User: The target is the dehydratase medium subunit from Clostridiaceae.

Target sequence: MIANNLEMPCIFVCVKNFKEALLKEILAGIEEEGIPYSVKNMSLSEDSILREVYVKAQESRMGIAIGVMEDRIVLHYNKLKEEKPLIDMKLNLYEKEKARIIGCNAARLYKTMPFKNIESVNMELIEKIRASVISVIDKLNIKIT

Starting minibinder: SPYMEGFTDDEKEQIILLADRFDEVFRELGINISTEKVYRITFEFFRQNGMTDDIEALAEFLLENR

Predicted complex (target, then binder):
């Protein structure tokens, strides 16, 4: 069967037991860049995620798939080797902006656009923390000793 | 470390990441709190509140308990 030729082009987002708030950010990132995606609830494990996401990237007419499982995110591309995805990292609960940027970059990979800088995310978290600390000091009239 | 007991390895890693960032900000702003205390109070916050993403609530807890 030639099912891949009959499906609409899209980025596959393969999901197993992943924090919904982070998933929403990934999808928002893809959507923000104007690229279609299809969410697939799949059986993924630590041992299988690279293989399964790579297979989905090959099935995608856009050649791109994201896999998310627990705290792990994998971005794969059909032109890479199975064991060497473009992104394979842990995504911490507090890294919503990083999740958003990965979604954006998946879409930008298809559009051959420059990637957004994931490494600037720590600067954004530090800025949020600084603002929160200053806000709390001002709000509560806390004296620093 | 005793204050880390009861958290999964993944949870510890996430809490430590956040504590590191708060410690950096506290050093930058000249807030007098030891690094050990930043970690201990951050873990206590998550023990009391579960794994939340409320940065301002954590900041308030840290400053109140410094």
């Amino acid at each position: 069967m030639i099912a891949n030729n009959l499906e609409m082009p899209c980025i596959f987002v393969c999901v197993k037991n992943f924090k919904e708030a982070l998933l929403k950010e990934i999808l928002a990132g893809i959507e923000e860049e104007g690229i279609p995606y299809s969410v697939k609830n799949m059986s993924l494990s630590e041992d299988s995620i690279l293989r399964e996401v790579y297979v989905k990237a090959q099935e995608s007419r856009m050649g791109i798939a994201i896999g998310v499982m627990e705290d792990r995110i994998v971005l794969h591309y059909n032109k890479l080797k199975e064991e060497k995805p473009l992104i394979d990292m842990k995504l911490n609960l507090y890294e919503k902006e990083k999740a958003r940027i990965i979604g954006c970059n998946a879409a930008r990979l298809y559009k051959t656009m420059p990637f957004k800088n994931i490494e600037s995310v720590n600067m954004e978290l530090i800025e949020k923390i600084r603002a929160s600390v200053i806000s709390v000091i001002d709000k509560l009239n806390i004296k620093i000793t | 470390s005793p204050y880390m007991e009861g958290f999964t390895d993944d949870e510890k890693e996430q809490i430590i990441l956040l504590a590191d960032r708060f410690d950096e900000v506290f050093r930058e702003l000249g807030i007098n709190i030891s690094t050990e205390k930043v970690y201990r109070i951050t873990f206590e916050f998550f023990r009391q509140n579960g794994m939340t993403d409320d940065i301002e609530a954590l900041a308030e807890f840290l400053l109140e308990n410094r």

Expert: Every structure and binding outcome here comes from computation, not from experiment.

User: The first step is E24→V/L63→K. Binder E24 grazes target I126, and L63 nestles against target V133, V136 and I142. Will the binder be predicted to engage more strongly?

Expert: No, less strongly, and the model finds no reliable pose. Putting a charged lysine into a hydrophobic patch is the likelier cause, though the substitutions aren't separated.

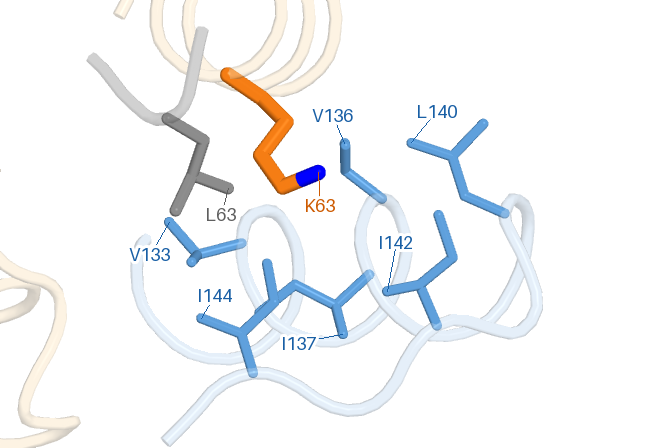
L63→K near target V133, V136 and I142, with the old side chain gray, the new one orange and target residues blue. Each close-up shows one of several predicted models, with close polar atoms joined by dashes; the description keeps to bonds found in a majority of the models.

User: How is predicted binding affected by R21→W/F22→W/I55→S/E56→N? R21 lies along target L125, I126 and I129, and F22 against I129 and V133. I55 also meets I129, while E56 pairs with target K139.

Expert: Negatively, with no dependable placement. Added bulk, a lost hydrophobic contact or a lost salt bridge could each contribute.

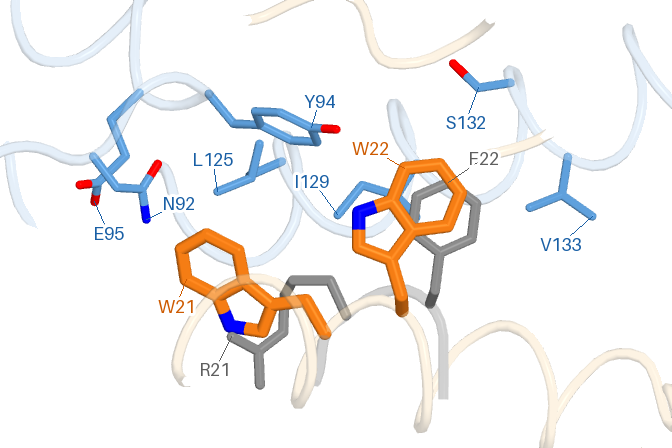
R21→W/F22→W near target L125, I129 and V133.

User: Take R21→K/I31→V, where loop residue I31 touches target I144. Does this variant retain less predicted affinity than the starting design?

Expert: No, it holds more and becomes the incumbent. K21 keeps target L125 and I129, V31 only skims I137 and I144, and binder V25 gains target I126. Trimmer side chains may let the first helix settle better.

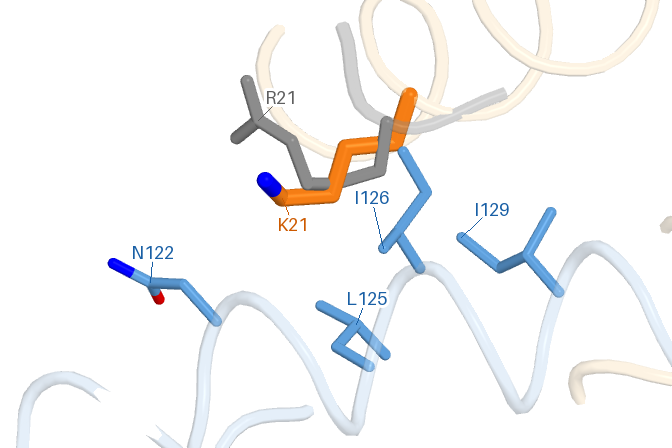
R21→K beside target L125, I126 and I129.

User: Binder L18 rests on target Y94, and D53 forms a salt bridge with target K96. Choose a predicted label for L18→R/D53→K: beneficial, detrimental or neutral.

Expert: Detrimental. The pose shifts, leaving R18 just brushing target I129 and K53 brushing K128, while binder K21 loses target L125. Both new positive charges may sit poorly on this lysine-flanked hydrophobic surface.

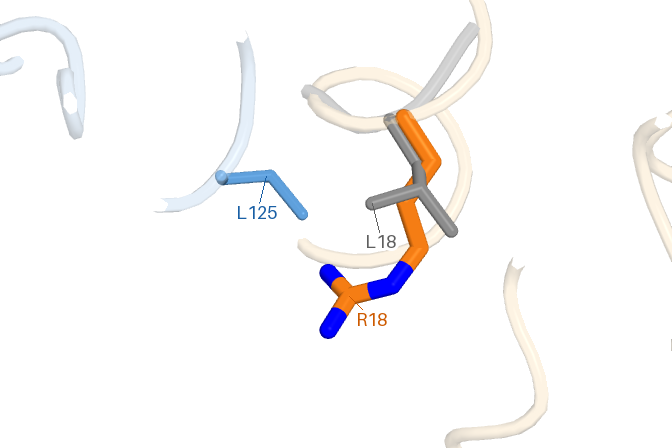
L18→R near target L125, with the old binder overlaid on the new pose.

User: V25 sits among target I126, I129, R130 and V133, and E28 pairs with R130. If the incumbent acquires V25→L/E28→Q, which way would predicted binding move?

Expert: Sharply downward, most likely, with no credible pose. Leucine may overfill a snug site, and glutamine gives up the charge pairing.

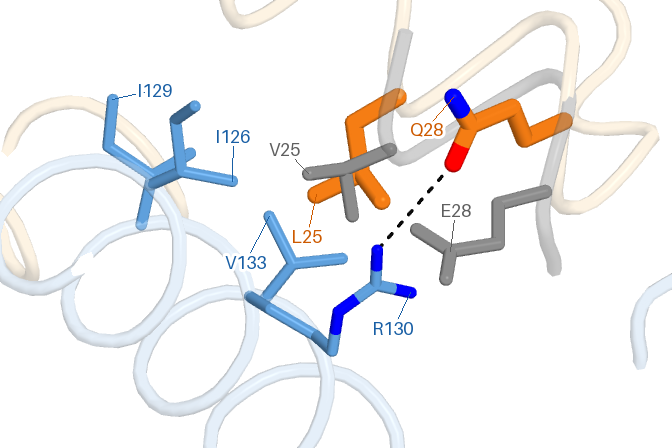
V25→L/E28→Q near target I129, R130 and V133.

User: A59 faces target S132 and V133, while E60 touches V136 and pairs with K139. Will A59→V/E60→D give stronger modelled engagement?

Expert: No, far weaker, and the binder can't be placed with confidence. Valine may crowd the gap between the helices, and the shorter aspartate may struggle to reach K139.

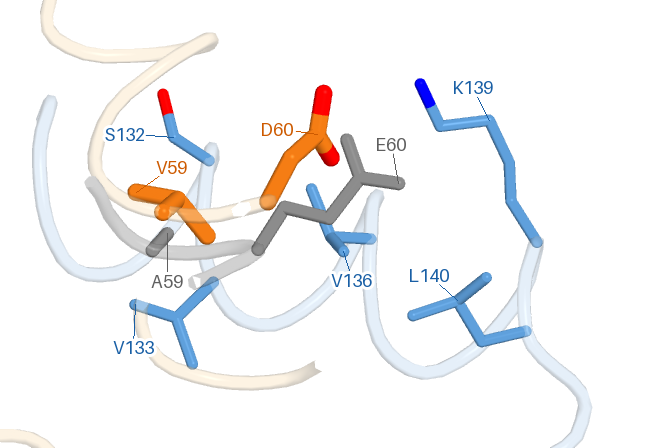
A59→V/E60→D near target S132, V133, V136 and K139.

User: How does K21→R/D53→G affect predicted binding? K21 touches target L125 and I129, and D53 pairs with target K96.

Expert: It doesn't, really, so the incumbent stays. R21 adds target I126, G53 gives up the salt bridge, and binder L17 and L18 leave target Y94 as I55 reaches it. Gains and losses may cancel, but that salt bridge looks dispensable.

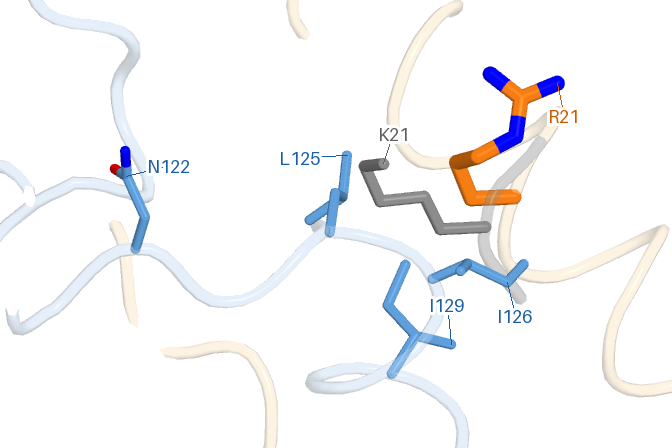
K21→R beside target L125, I126 and I129.

User: E13 only just reaches target K90, and Q14 hydrogen-bonds to the backbone of target L93. Does E13→S/Q14→H retain less predicted affinity?

Expert: No, it holds more, and both substitutions carry forward. H14 lies against target Y94, and S13 grazes N92. Binder D10 now bonds to the L93 backbone and escapes the like charge of target D71. Ring stacking and reduced repulsion plausibly outweigh binder L17 and L18 leaving Y94.

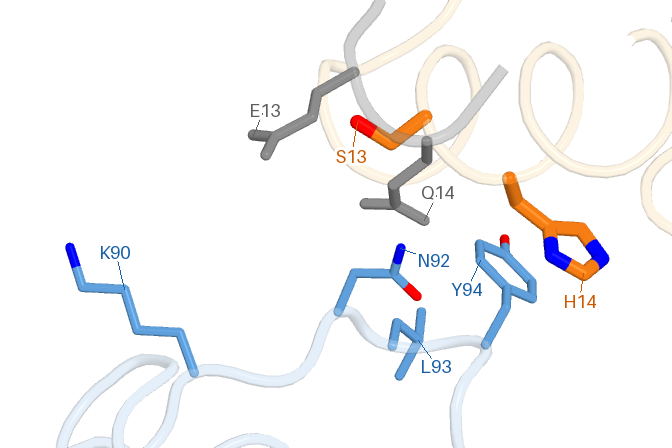
E13→S/Q14→H beside target N92, L93 and Y94.

User: Is G30→V/I55→Q predicted to be beneficial, detrimental or neutral? G30 skims target I144, and I55 leans on target K128 and I129.

Expert: Strongly detrimental, with no trustworthy pose. Glutamine is a polar replacement at a hydrophobic contact, and valine may strain a loop that needs glycine's flexibility.

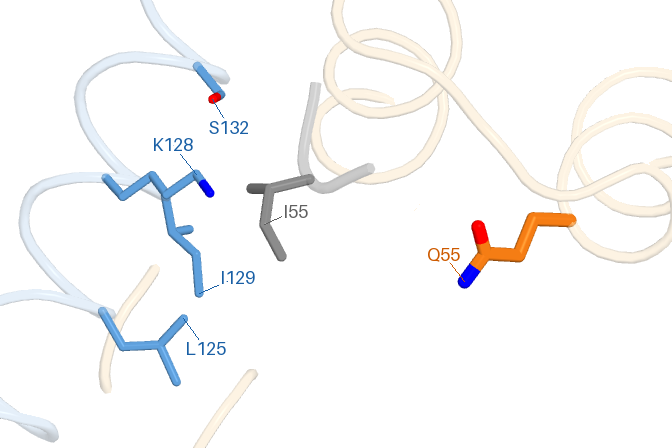
I55→Q near target K128 and I129, with the variant overlaid on the earlier pose.

User: K21 now contacts target I126 and I129, and E24 still grazes I126. Where would predicted binding go with K21→F/E24→I?

Expert: Steeply downward, most likely. F21 touches target N122, L125, I126 and I129, while I24 makes no lasting contact. The contacts don't explain so large a drop.

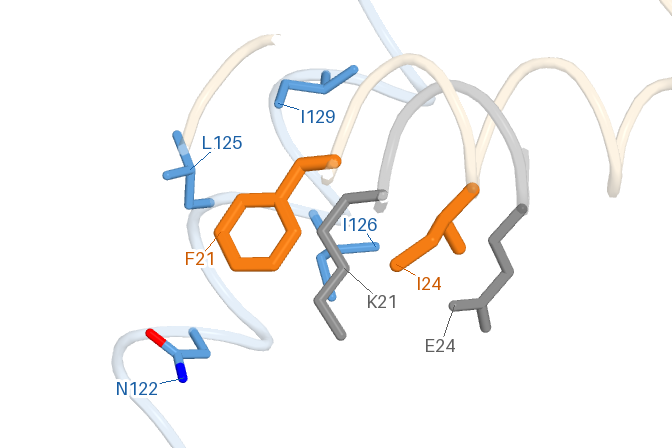
K21→F/E24→I near target N122, L125, I126 and I129.

User: Will P2→A/E24→M strengthen predicted engagement? P2 has no stable partner, and E24 has only its light touch on target I126.

Expert: No, it weakens. A2 stays off the target and M24 settles against I126, but binder K21 loses target I129. That loss may offset the new contact.

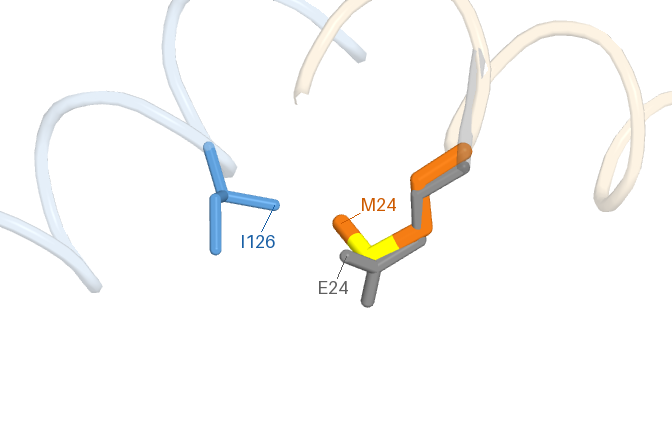
E24→M beside target I126.

User: L18 now rests against target L125, and E28 pairs with target R130. How is computed binding affected by L18→F/E28→Q?

Expert: Negatively. F18 keeps L125, Q28 holds R130 by only a hydrogen bond, and binder K21 loses target I129. Removing the charge opposite arginine is a plausible cost.

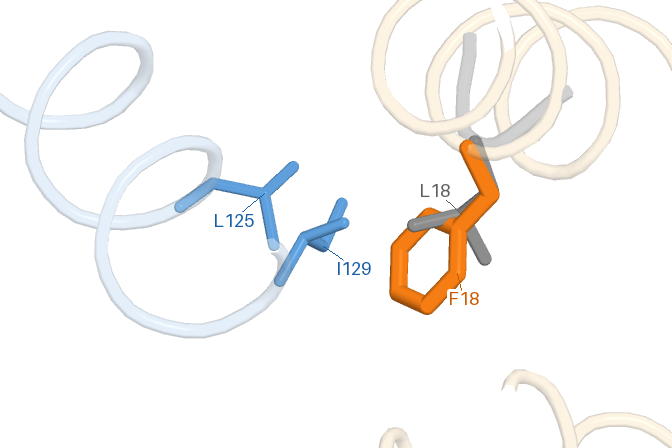
L18→F near target L125 and I129.

User: F22 covers target I129 and V133, and R66 touches target I142. Does F22→W/R66→K retain less predicted affinity?

Expert: No, about the same, and the incumbent stands. W22 keeps both partners, while K66 scarcely reaches I142. Position 22 seems to accept a larger ring, so that tryptophan alone probably doesn't explain the second step.

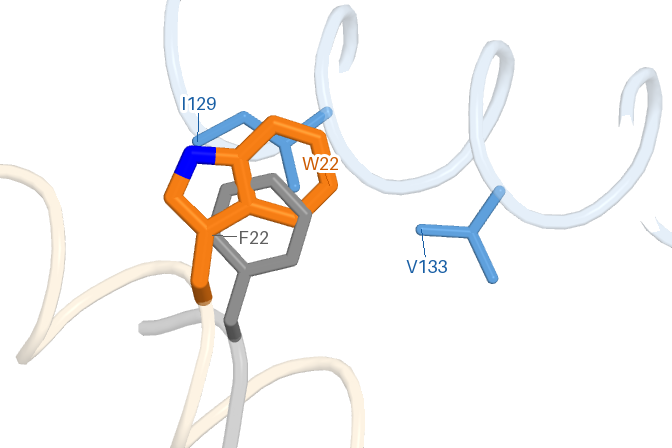
F22→W against target I129 and V133.

User: What predicted label fits I16→T/L17→N/D23→I/E24→M? I16 and D23 have no steady partners, L17 meets target L125, and E24 brushes target I126.

Expert: Beneficial, making this the incumbent. T16 and I23 stay off the target, N17 skims target N92, and M24 rests on I126. Binder S13 gains a hydrogen bond to N92, and D10 reaches target K19. A better fit at this polar loop may help. M24 also appears in a losing variant, so it can't take the credit alone.

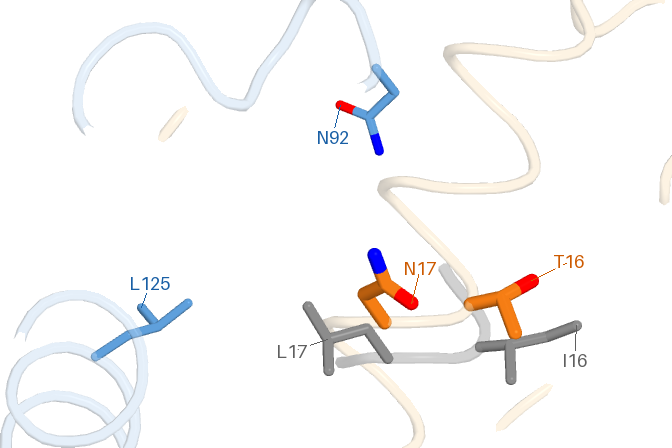
I16→T/L17→N near target N92 and L125.

User: Suppose the incumbent acquires F22→M/E28→Q/E56→R/R66→Y. F22 covers target I129 and V133, E28 pairs with target R130, E56 now hydrogen-bonds to target S135, and R66 touches target I142. Which way does predicted binding move?

Expert: Downward, most likely. M22 loses V133, Q28 keeps only a hydrogen bond, and Y66 has no steady contact. R56 retains S135 and touches target S132 and V136, but brings positive charge near K139. Thinner packing and poorer charge matching probably combine.

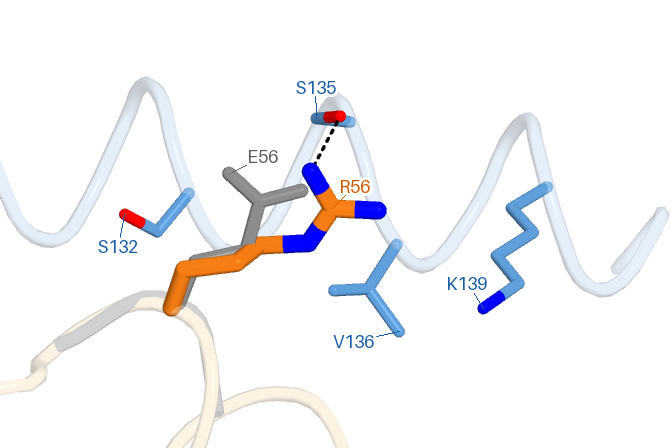
E56→R near target S132, S135, V136 and K139.

User: E56 bonds to target S135, and E64 lightly touches target L140. Will E56→L/E64→V bring stronger predicted engagement?

Expert: No, weaker. L56 meets target S132 but can't make that hydrogen bond, and V64 still only grazes L140. This serine- and lysine-lined edge seems to prefer an acidic partner.

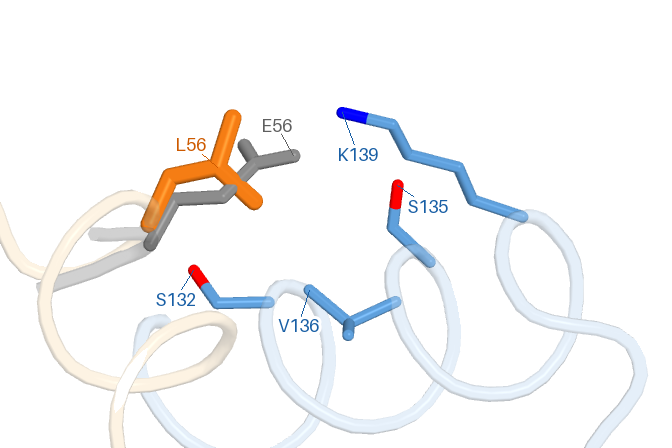
E56→L near target S132, S135 and K139.

User: How is predicted binding affected by M24→W/I55→P? M24 rests on target I126, and I55 spans target L125, K128 and I129.

Expert: Negatively. W24 hardly reaches I126, P55 keeps only K128, and binder D10 loses its bond to target L93. Proline gives up hydrophobic reach and may also distort the third helix.

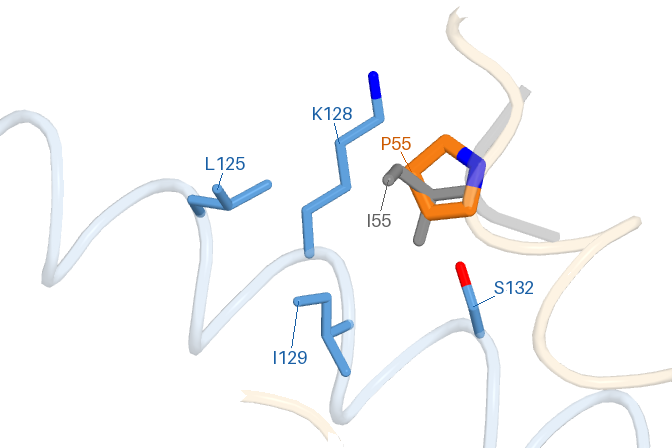
I55→P near target L125, K128 and I129.

User: Neither binder E5 nor S34 steadily contacts the target. Does E5→D/S34→P retain less predicted affinity?

Expert: No, about the same, so neither is kept. Both loop positions remain off the interface, which probably explains it.

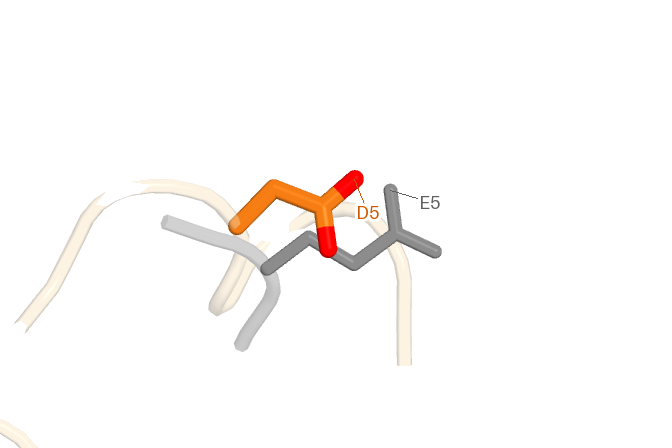
E5→D, with no target residue close enough to draw.

User: Which design comes out best, and what does this target want?

Expert: The best carries E13→S/Q14→H/I16→T/L17→N/R21→K/D23→I/E24→M/I31→V. It is predicted to bind far better than the start, with a confidently modelled interface.

Final sequence: SPYMEGFTDDEKSHITNLADKFIMVFRELGVNISTEKVYRITFEFFRQNGMTDDIEALAEFLLENR

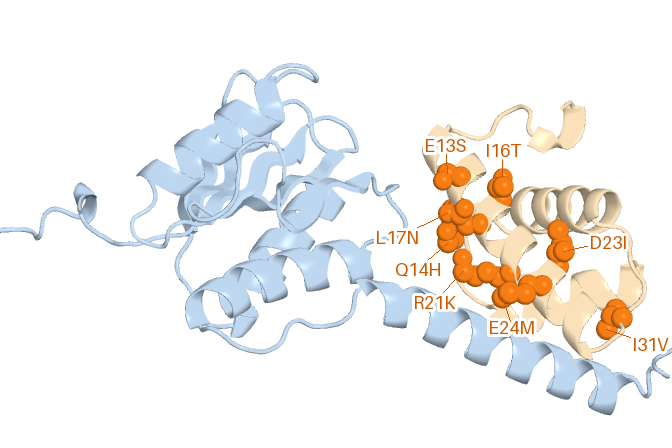
The final complex, with the target pale blue, the binder pale orange and the substituted side chains as orange spheres.

The predictions favor a closely fitted hydrophobic face against target L125, I126, I129, V133 and V136. That means an aromatic at binder position 22, compact V25 and A59, and aliphatic L18, L29, I55 and L63, with a long, flexible lysine or arginine at 21.

Around that core, they favor acidic binder residues: E28 for target R130, E60 for K139 and E56 for S135. At the target's N92–Y94 loop, they favor binder D10 and S13 for hydrogen bonds and H14 for ring contact.

Because the substitutions come in groups, these assignments are inferences. The predictions argue against enlarging 25 or 59, placing rings at 21, making 55 or 63 polar, putting proline at 55, and removing the negative charge at 28 or 56.